Client: Which surface does this nanobody cover on its target, a Bacillales protein containing a ribosomal protein eL8/eL30/eS12/Gadd45 domain?

Target: MDKLYQLLGLAARAGKLVSGEEQVLRAIRSGRAFLVLISQDAAKNAAKKIADKCTYYQVPLSQAGSRRQLGRAVGKGERVVVAVVDPGFSRLMRNRIRVTDGGD

Starting binder: QVQLVESGGGLVRPGGSLRLSCAASGSISSMNLLGWYRQAPGKQRELVARITKKGVTVYADSVKGRFTISRDNAKNAVYLQMNSLKPEDTAVYYCNAFTYSSGGDEYWGQGTQVTVSS

Predicted complex (target, then binder):
């Protein structure tokens, strides 16, 4: 978890993340998302909406901490969901977590 | 290791059509994402079209309705049919393959030039 959050901070500084439900859904639908991380405390409706889109567009999805932990990792307030929009950062992060997706 | 080689580029008048092909030296059936990117001089590389393992397609807004991506796993090939070409489609077009599997690999072709000009 600590290494994942360090990678999120690096990706955020590199401009390789989007956050927030609408921006993440847009990234998924436009083919820019290579990994989606959602907080364990996301509301059921939001989590289902994100998961359904990840399944359809075959984007890996993983739960990763609380909304405060995600927000802190990316240098912001609370964040329920983030999308990694860079394949290199996606690979590094996926090596540290288990993902569920519609990609495989 | 997969090598990707593009072909089918060239000079075409506005309103014309081209079909790009991307031949792979290895199997593409295991690739989660296959796609075409393009880069015009002085601009960043942008996604044009992508097709997933299950056949789900995504297109840049600027090419929707005009371009069609397809894959043929038996021939280890990816195609981009480009119709109603416009000068703003002028770019080098790159074939791309990506897998989410352990280790995750991305492969790029060398690029093929498409020029749309009077």
């Amino acid at each position: 978890m600590d290494k994942l959050y360090q990678l999120l901070g690096l990706a955020a500084r590199a401009g390789k993340l989007v956050s927030g439900e609408e921006q993440v859904l847009r990234a998924i639908r436009s083919g820019r998302a290579f990994l989606v991380l959602i907080s364990q405390d996301a509301a059921k409706n939001a989590a289902k909406k994100i998961a359904d889109k990840c399944t359809y567009y075959q984007v890996p999805l993983s739960q990763a901490g609380s909304r405060r932990q995600l927000g802190r990792a990316v240098g912001k307030g609370e964040r329920v969901v983030v999308a990694v929009v860079d394949p290199g950062f996606s690979r590094l992060m996926r090596n540290r977590i288990r993902v569920t997706d519609g990609g495989d | 290791q997969v090598q990707l080689v593009e072909s089918g580029g060239g000079l075409v008048r506005p309103g014309g059509s081209l079909r790009l092909s991307c031949a792979a030296s290895g199997s593409i059936s295991s690739m989660n994402l296959l796609g075409w990117y393009r880069q015009a001089p002085g601009k960043q590389r942008e996604l044009v079209a992508r097709i997933t393992k299950k056949g789900v397609t995504v297109y840049a807004d600027s090419v929707k309705g005009r371009f069609t991506i397809s894959r043929d796993n038996a021939k280890n090939a990816v195609y981009l049919q480009m119709n109603s070409l416009k000068p703003e489609d002028t770019a080098v077009y790159y074939c791309n393959a990506f897998t989410y599997s352990s280790g995750g690999d991305e492969y790029w072709g060398q690029g093929t030039q498409v020029t749309v000009s009077s």

Consultant: It covers the target's strand residue F34, the loop residues G31, Q58 and P60, and helical stretches carrying S30, Y56, Y57, P87, R91 and R94. The binder's CDR2 lies over the target's S30, Y57 and Q58, while CDR3 reaches from F34 to the two arginines. Numbering is sequential along each chain, with no antibody scheme. All structures and outcomes here are computed, with no binding experiments behind them.

Client: What do N32S and G104D together do to the binder's affinity?

Consultant: They raise the predicted affinity, so this design becomes the template, the best so far and the base for further mutations. The contacts don't explain the gain. Binder position 32 in CDR1 has no steady contact before or after. In CDR3, the backbone hydrogen bond from G104 to target R91 disappears, and D104 finds no lasting partner in this model.

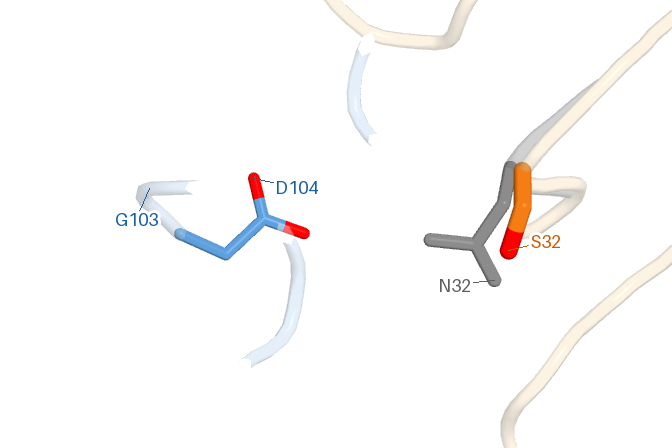
N32S near target G103 and D104, with the old side chain gray, the new one orange and target residues blue. Only one of the repeated predictions is pictured each time, with dashes for its possible hydrogen bonds; a bond that most other predictions lack is treated as absent in the text.

Client: Any binding penalty from F98H?

Consultant: Yes, a penalty is predicted, and F98 stays. This CDR3 phenylalanine rests against target F34 and P87, whereas histidine only grazes those two and R94. A smaller, more polar ring probably covers this hydrophobic patch less well.

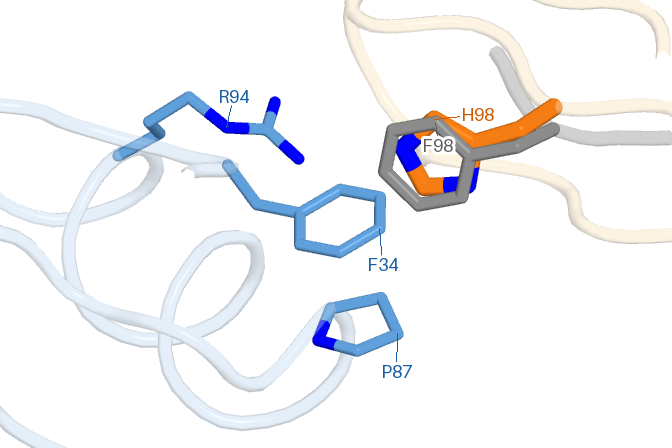
F98H with target F34, P87 and R94.

Client: True or false: relative to the template, L33F would favor binding.

Consultant: True, as modelled, and F33 joins the template. Leucine at this CDR1 position contacts target F34, while phenylalanine reaches Q58 as well. Binder Y100 also gains a hydrogen bond to the target's F34 backbone, though binder R50 loses its contact with that residue. The larger ring seems to fill the space better.

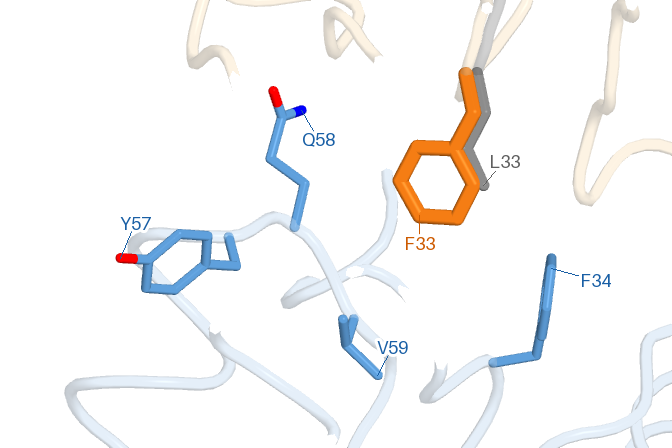
L33F with target F34, Y57, Q58 and V59.

Client: Does T52P strengthen the binder's hold on the target?

Consultant: No, predicted binding gets far weaker, so T52 is kept. This CDR2 threonine lies against target Q58 and hydrogen-bonds to it. The proline design cannot be placed reliably on the target, so its contacts are unknown. Proline lacks both the hydroxyl and a backbone NH, and it may also distort the loop.

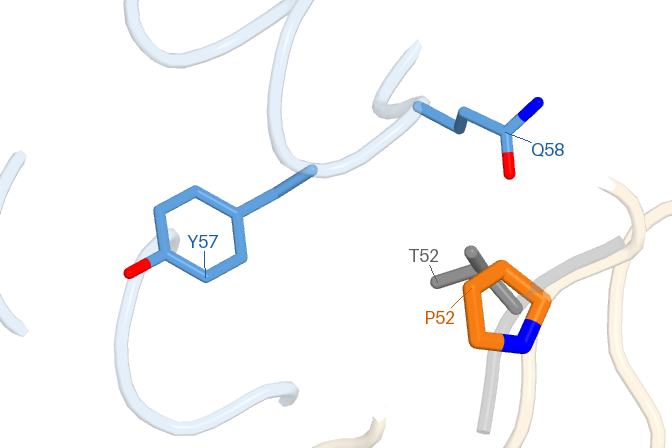
T52P with target Y57 and Q58.

Client: Would Y100V help or hurt the interaction?

Consultant: It is predicted to hurt badly, and the template stands. Y100 in CDR3 contacts target F34, P60 and R94 and hydrogen-bonds to the F34 backbone. Valine still meets P60 and R94, bonding to the latter through its own backbone, but loses both links to F34, presumably because it is too short. A new contact between binder E106 and target P87 doesn't compensate.

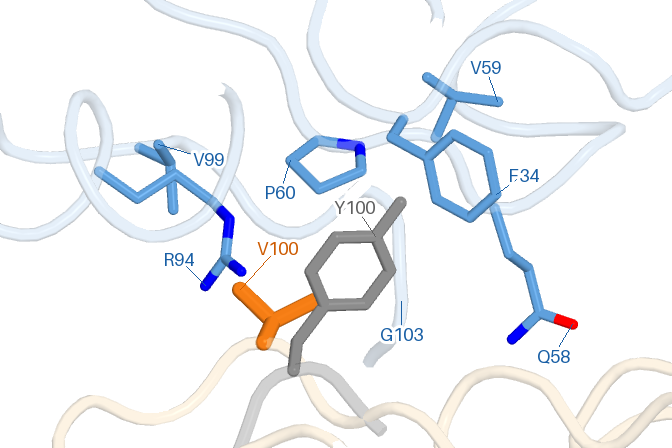
Y100V with target residues including F34, P60 and R94.

Client: What does Y100N do to affinity?

Consultant: It sharply lowers the computed affinity, so Y100 remains. Asparagine touches target P60 and makes a backbone hydrogen bond to R94, and binder E106 again meets target P87, but the links to target F34 are gone. Neither a small hydrophobic residue nor a small polar one substitutes, which suggests the site needs tyrosine's long ring and terminal hydroxyl.

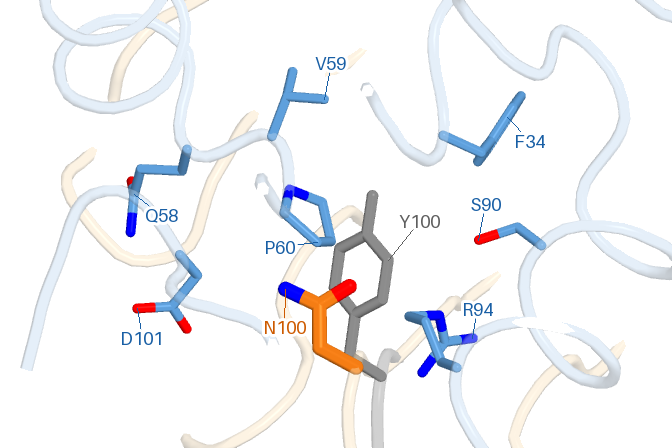
Y100N with target residues including F34, P60, S90 and R94.

Client: Is there a binding penalty from V58S?

Consultant: None; it's a predicted bonus, and S58 enters the template. Valine in CDR2 sits against target S30 and Y57. Serine gives up Y57, keeps S30 and adds a hydrogen bond to the target's R29 backbone. Binder L47 now meets target R32, and binder R50 bonds to the target's A33 backbone, although binder Y100 loses its packing against target F34. The small hydroxyl side chain may let this edge settle closer.

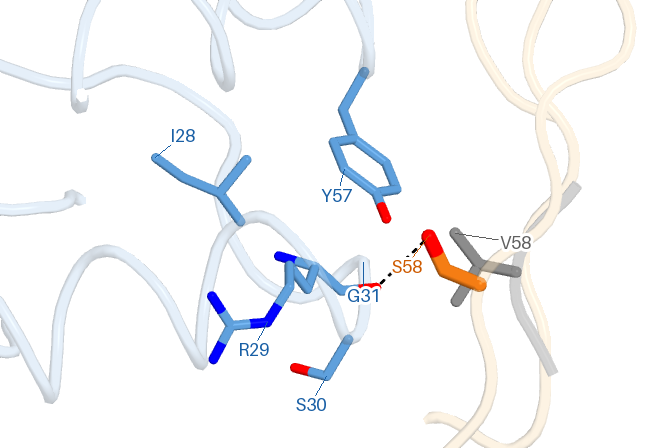
V58S with target I28, R29, S30, G31 and Y57.

Client: True or false: S58Y would improve on the template's binding.

Consultant: False; it is expected to disfavor binding strongly, and serine stays. No dependable bound arrangement emerges for this design. Tyrosine has a hydroxyl too, but its ring is probably too bulky for the spot where serine meets target R29 and S30.

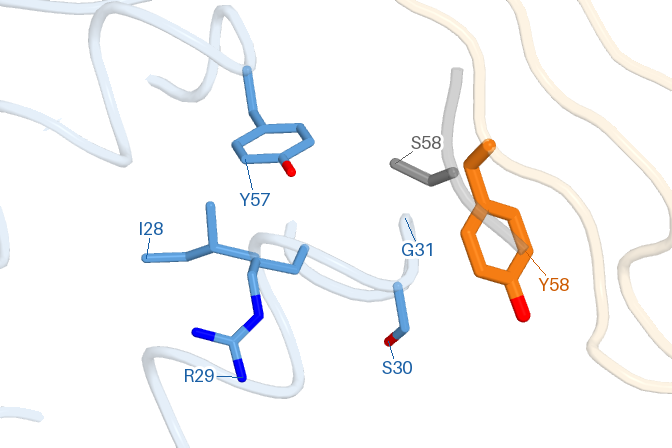
S58Y with target I28, R29, S30, G31 and Y57.

Client: Do K54M and S58T together strengthen the hold?

Consultant: No, modelled binding gets much weaker, and neither is kept. M54 in CDR2 preserves lysine's packing and backbone hydrogen bond with target Q58. T58 touches target S30 but loses the bond to R29. Binder L47, R50 and D104 lose their links to target R32, A33 and R91, respectively. In exchange, binder Y100 regains packing against target F34, and binder D105 forms a salt bridge with target R91. Threonine's extra methyl may spoil the fit, but neither mutation appears alone, so the blame can't be assigned.

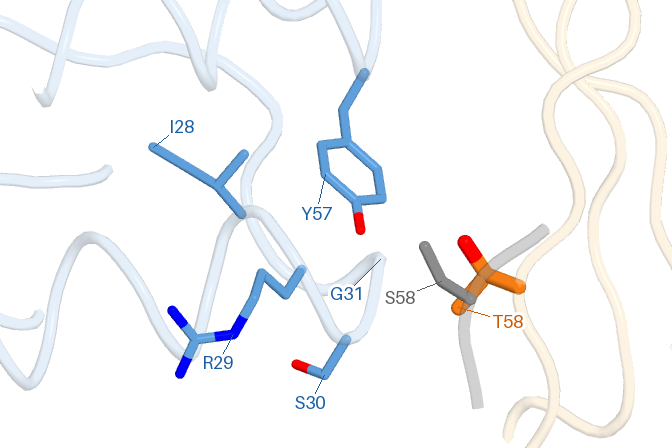
S58T with target I28, R29, S30, G31 and Y57.

Client: Would D104W help or hurt?

Consultant: Hurt, and by a lot in the prediction, so D104 stays. In the current template, this aspartate lies against target R91 and forms a salt bridge with R94. Tryptophan instead settles on target F34, P60 and R94, while binder Y100 loses its contact with R94. The big ring appears to compete for the surface the tyrosine uses.

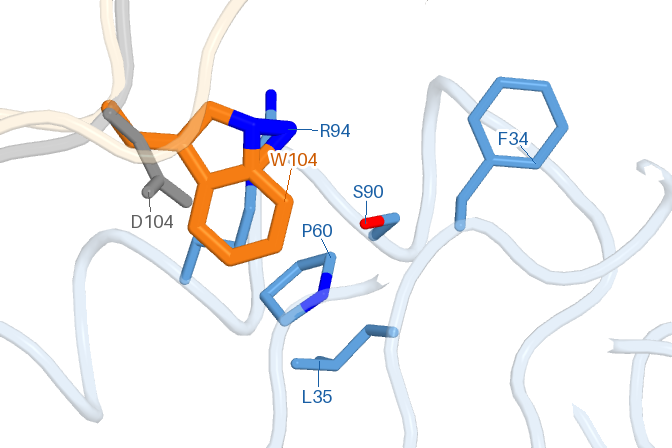
D104W with target F34, L35, P60, S90 and R94, the old binder laid onto the new pose.

Client: And what does D104Y do to affinity?

Consultant: It lowers the predicted affinity, less severely than tryptophan, and is not kept. Tyrosine gives up aspartate's contacts with target R91 and R94 and makes no steady ones of its own, while binder D105 and E106 pick up target R91 and P87, respectively. Aromatic bulk seems poorly suited here.

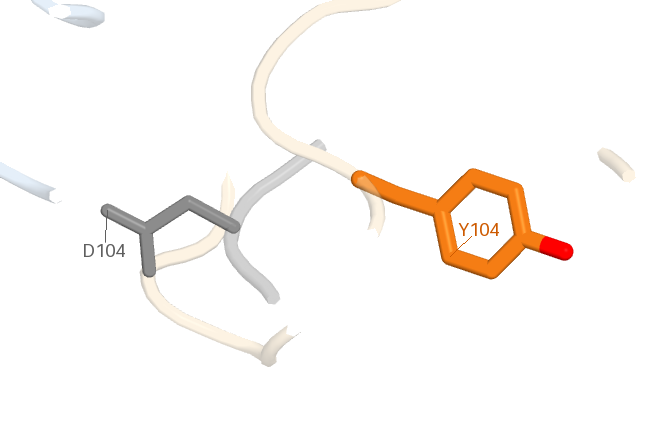
D104Y, the old binder laid onto the new pose, with no target residue close enough to draw.

Client: Any penalty from the reversal S32N?

Consultant: None is predicted, and no bonus either, so the template keeps S32. Neither residue holds a steady target contact. Binder E106 gains target P87, and binder D104 lets go of target R91 and R94. This hints that G104D supplied the first design's gain, though the rest of the binder has changed since.

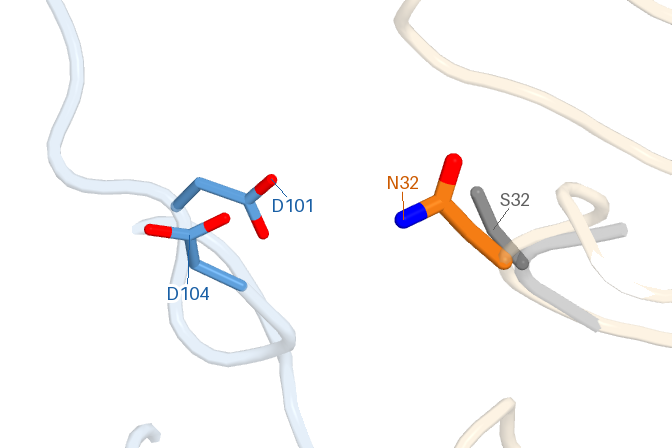
S32N near the target's D101 and D104.

Client: True or false: S32N combined with S58V would favor binding.

Consultant: False; the pair is computed to disfavor it, and the template is unchanged. Binder N32 bonds to the backbone of target G103, and V58 recovers target Y57 but loses the R29 hydrogen bond. Binder F33, L47 and R50 lose their links to target Q58, R32 and A33, respectively, while binder D105 gains a salt bridge to target R91. Since S32N alone is neutral, S58V is the likely cause.

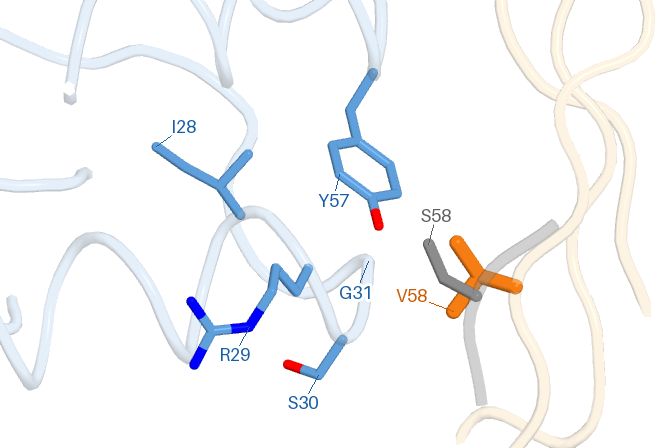
S58V with target I28, R29, S30, G31 and Y57.

Client: Does K53R strengthen the hold?

Consultant: No, predicted binding stays roughly where it was, and K53 remains. Both residues at this CDR2 position only brush target Q58, so trading one positive side chain for another plausibly matters little.

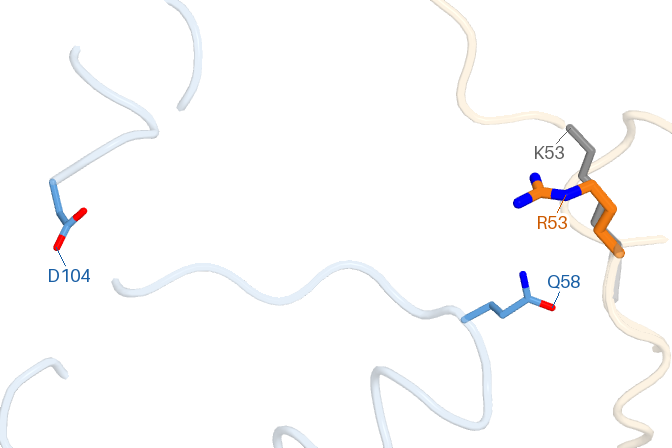
K53R with the target's Q58 and D104.

Client: Would S30D and Y59P in the binder help or hurt?

Consultant: Neither, really, according to the prediction, and they aren't carried forward. Binder position 30 in CDR1 has no stable target contact either way. Y59 in CDR2 skims target R29 and S30, and proline skims only S30. Both positions appear peripheral.

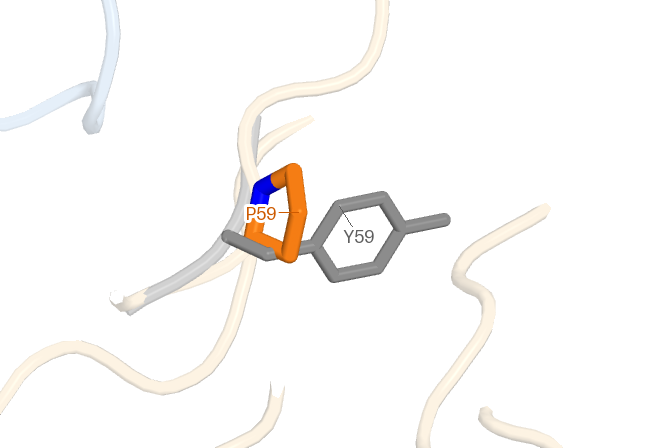
Y59P, with no target residue close enough to draw.

Client: What does D104P do to affinity?

Consultant: Nothing meaningful; the modelled affinity holds steady, and D104 is retained. Proline loses the contacts with target R91 and R94, but neighboring binder D105 forms a salt bridge with R91, which may compensate. The salt bridge from position 104 therefore looks dispensable, and its loss alone is unlikely to explain the aromatic results.

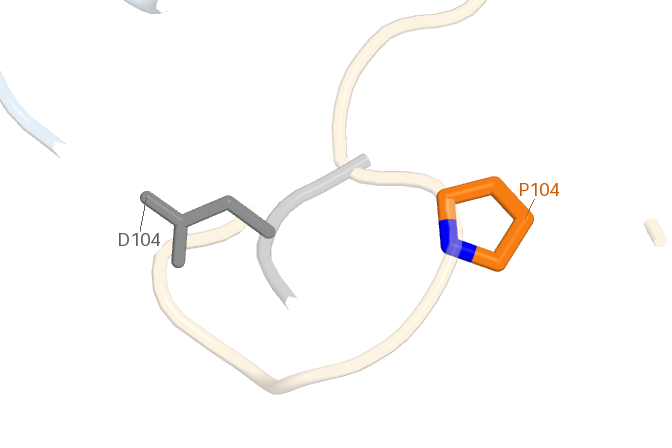
D104P, the old binder laid onto the new pose, with no target residue close enough to draw.

Client: Which design comes out best overall?

Consultant: The one carrying N32S, L33F, V58S and G104D. It is predicted to bind far better than the starting nanobody, and its interface is modelled with confidence.

Final binder: QVQLVESGGGLVRPGGSLRLSCAASGSISSMSFLGWYRQAPGKQRELVARITKKGVTSYADSVKGRFTISRDNAKNAVYLQMNSLKPEDTAVYYCNAFTYSSGDDEYWGQGTQVTVSS

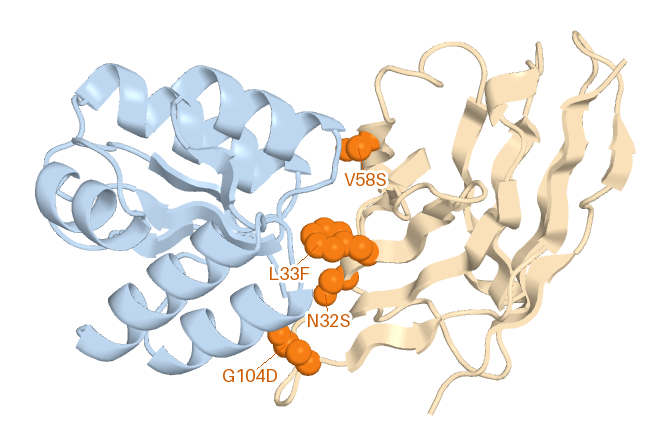
The whole final complex, with the target pale blue, the binder pale orange and the side chains that differ from the start as orange spheres.

Client: So what does this target want from a binder?

Consultant: The predictions favor aromatic side chains around target F34. Binder F33 spans target F34 and Q58, and binder F98 covers F34 and P87. Binder Y100 lies on target P60 and R94 while bonding to the F34 backbone.

In CDR2 they favor small hydroxyl residues: T52 for target Q58, and S58 for the target's R29 backbone. Binder L47 and R50 engage the target loop from G31 to A33, and binder V56 meets target Y56 and Y57, though no mutation probes these three. Binder position 104 accepts aspartate or proline, and positions 30, 32, 53 and 59 tolerate the substitutions tried.

On the binder, the predictions argue against proline at 52, histidine at 98, shorter side chains at 100, large aromatics at 104, and valine, tyrosine or possibly even threonine in place of S58.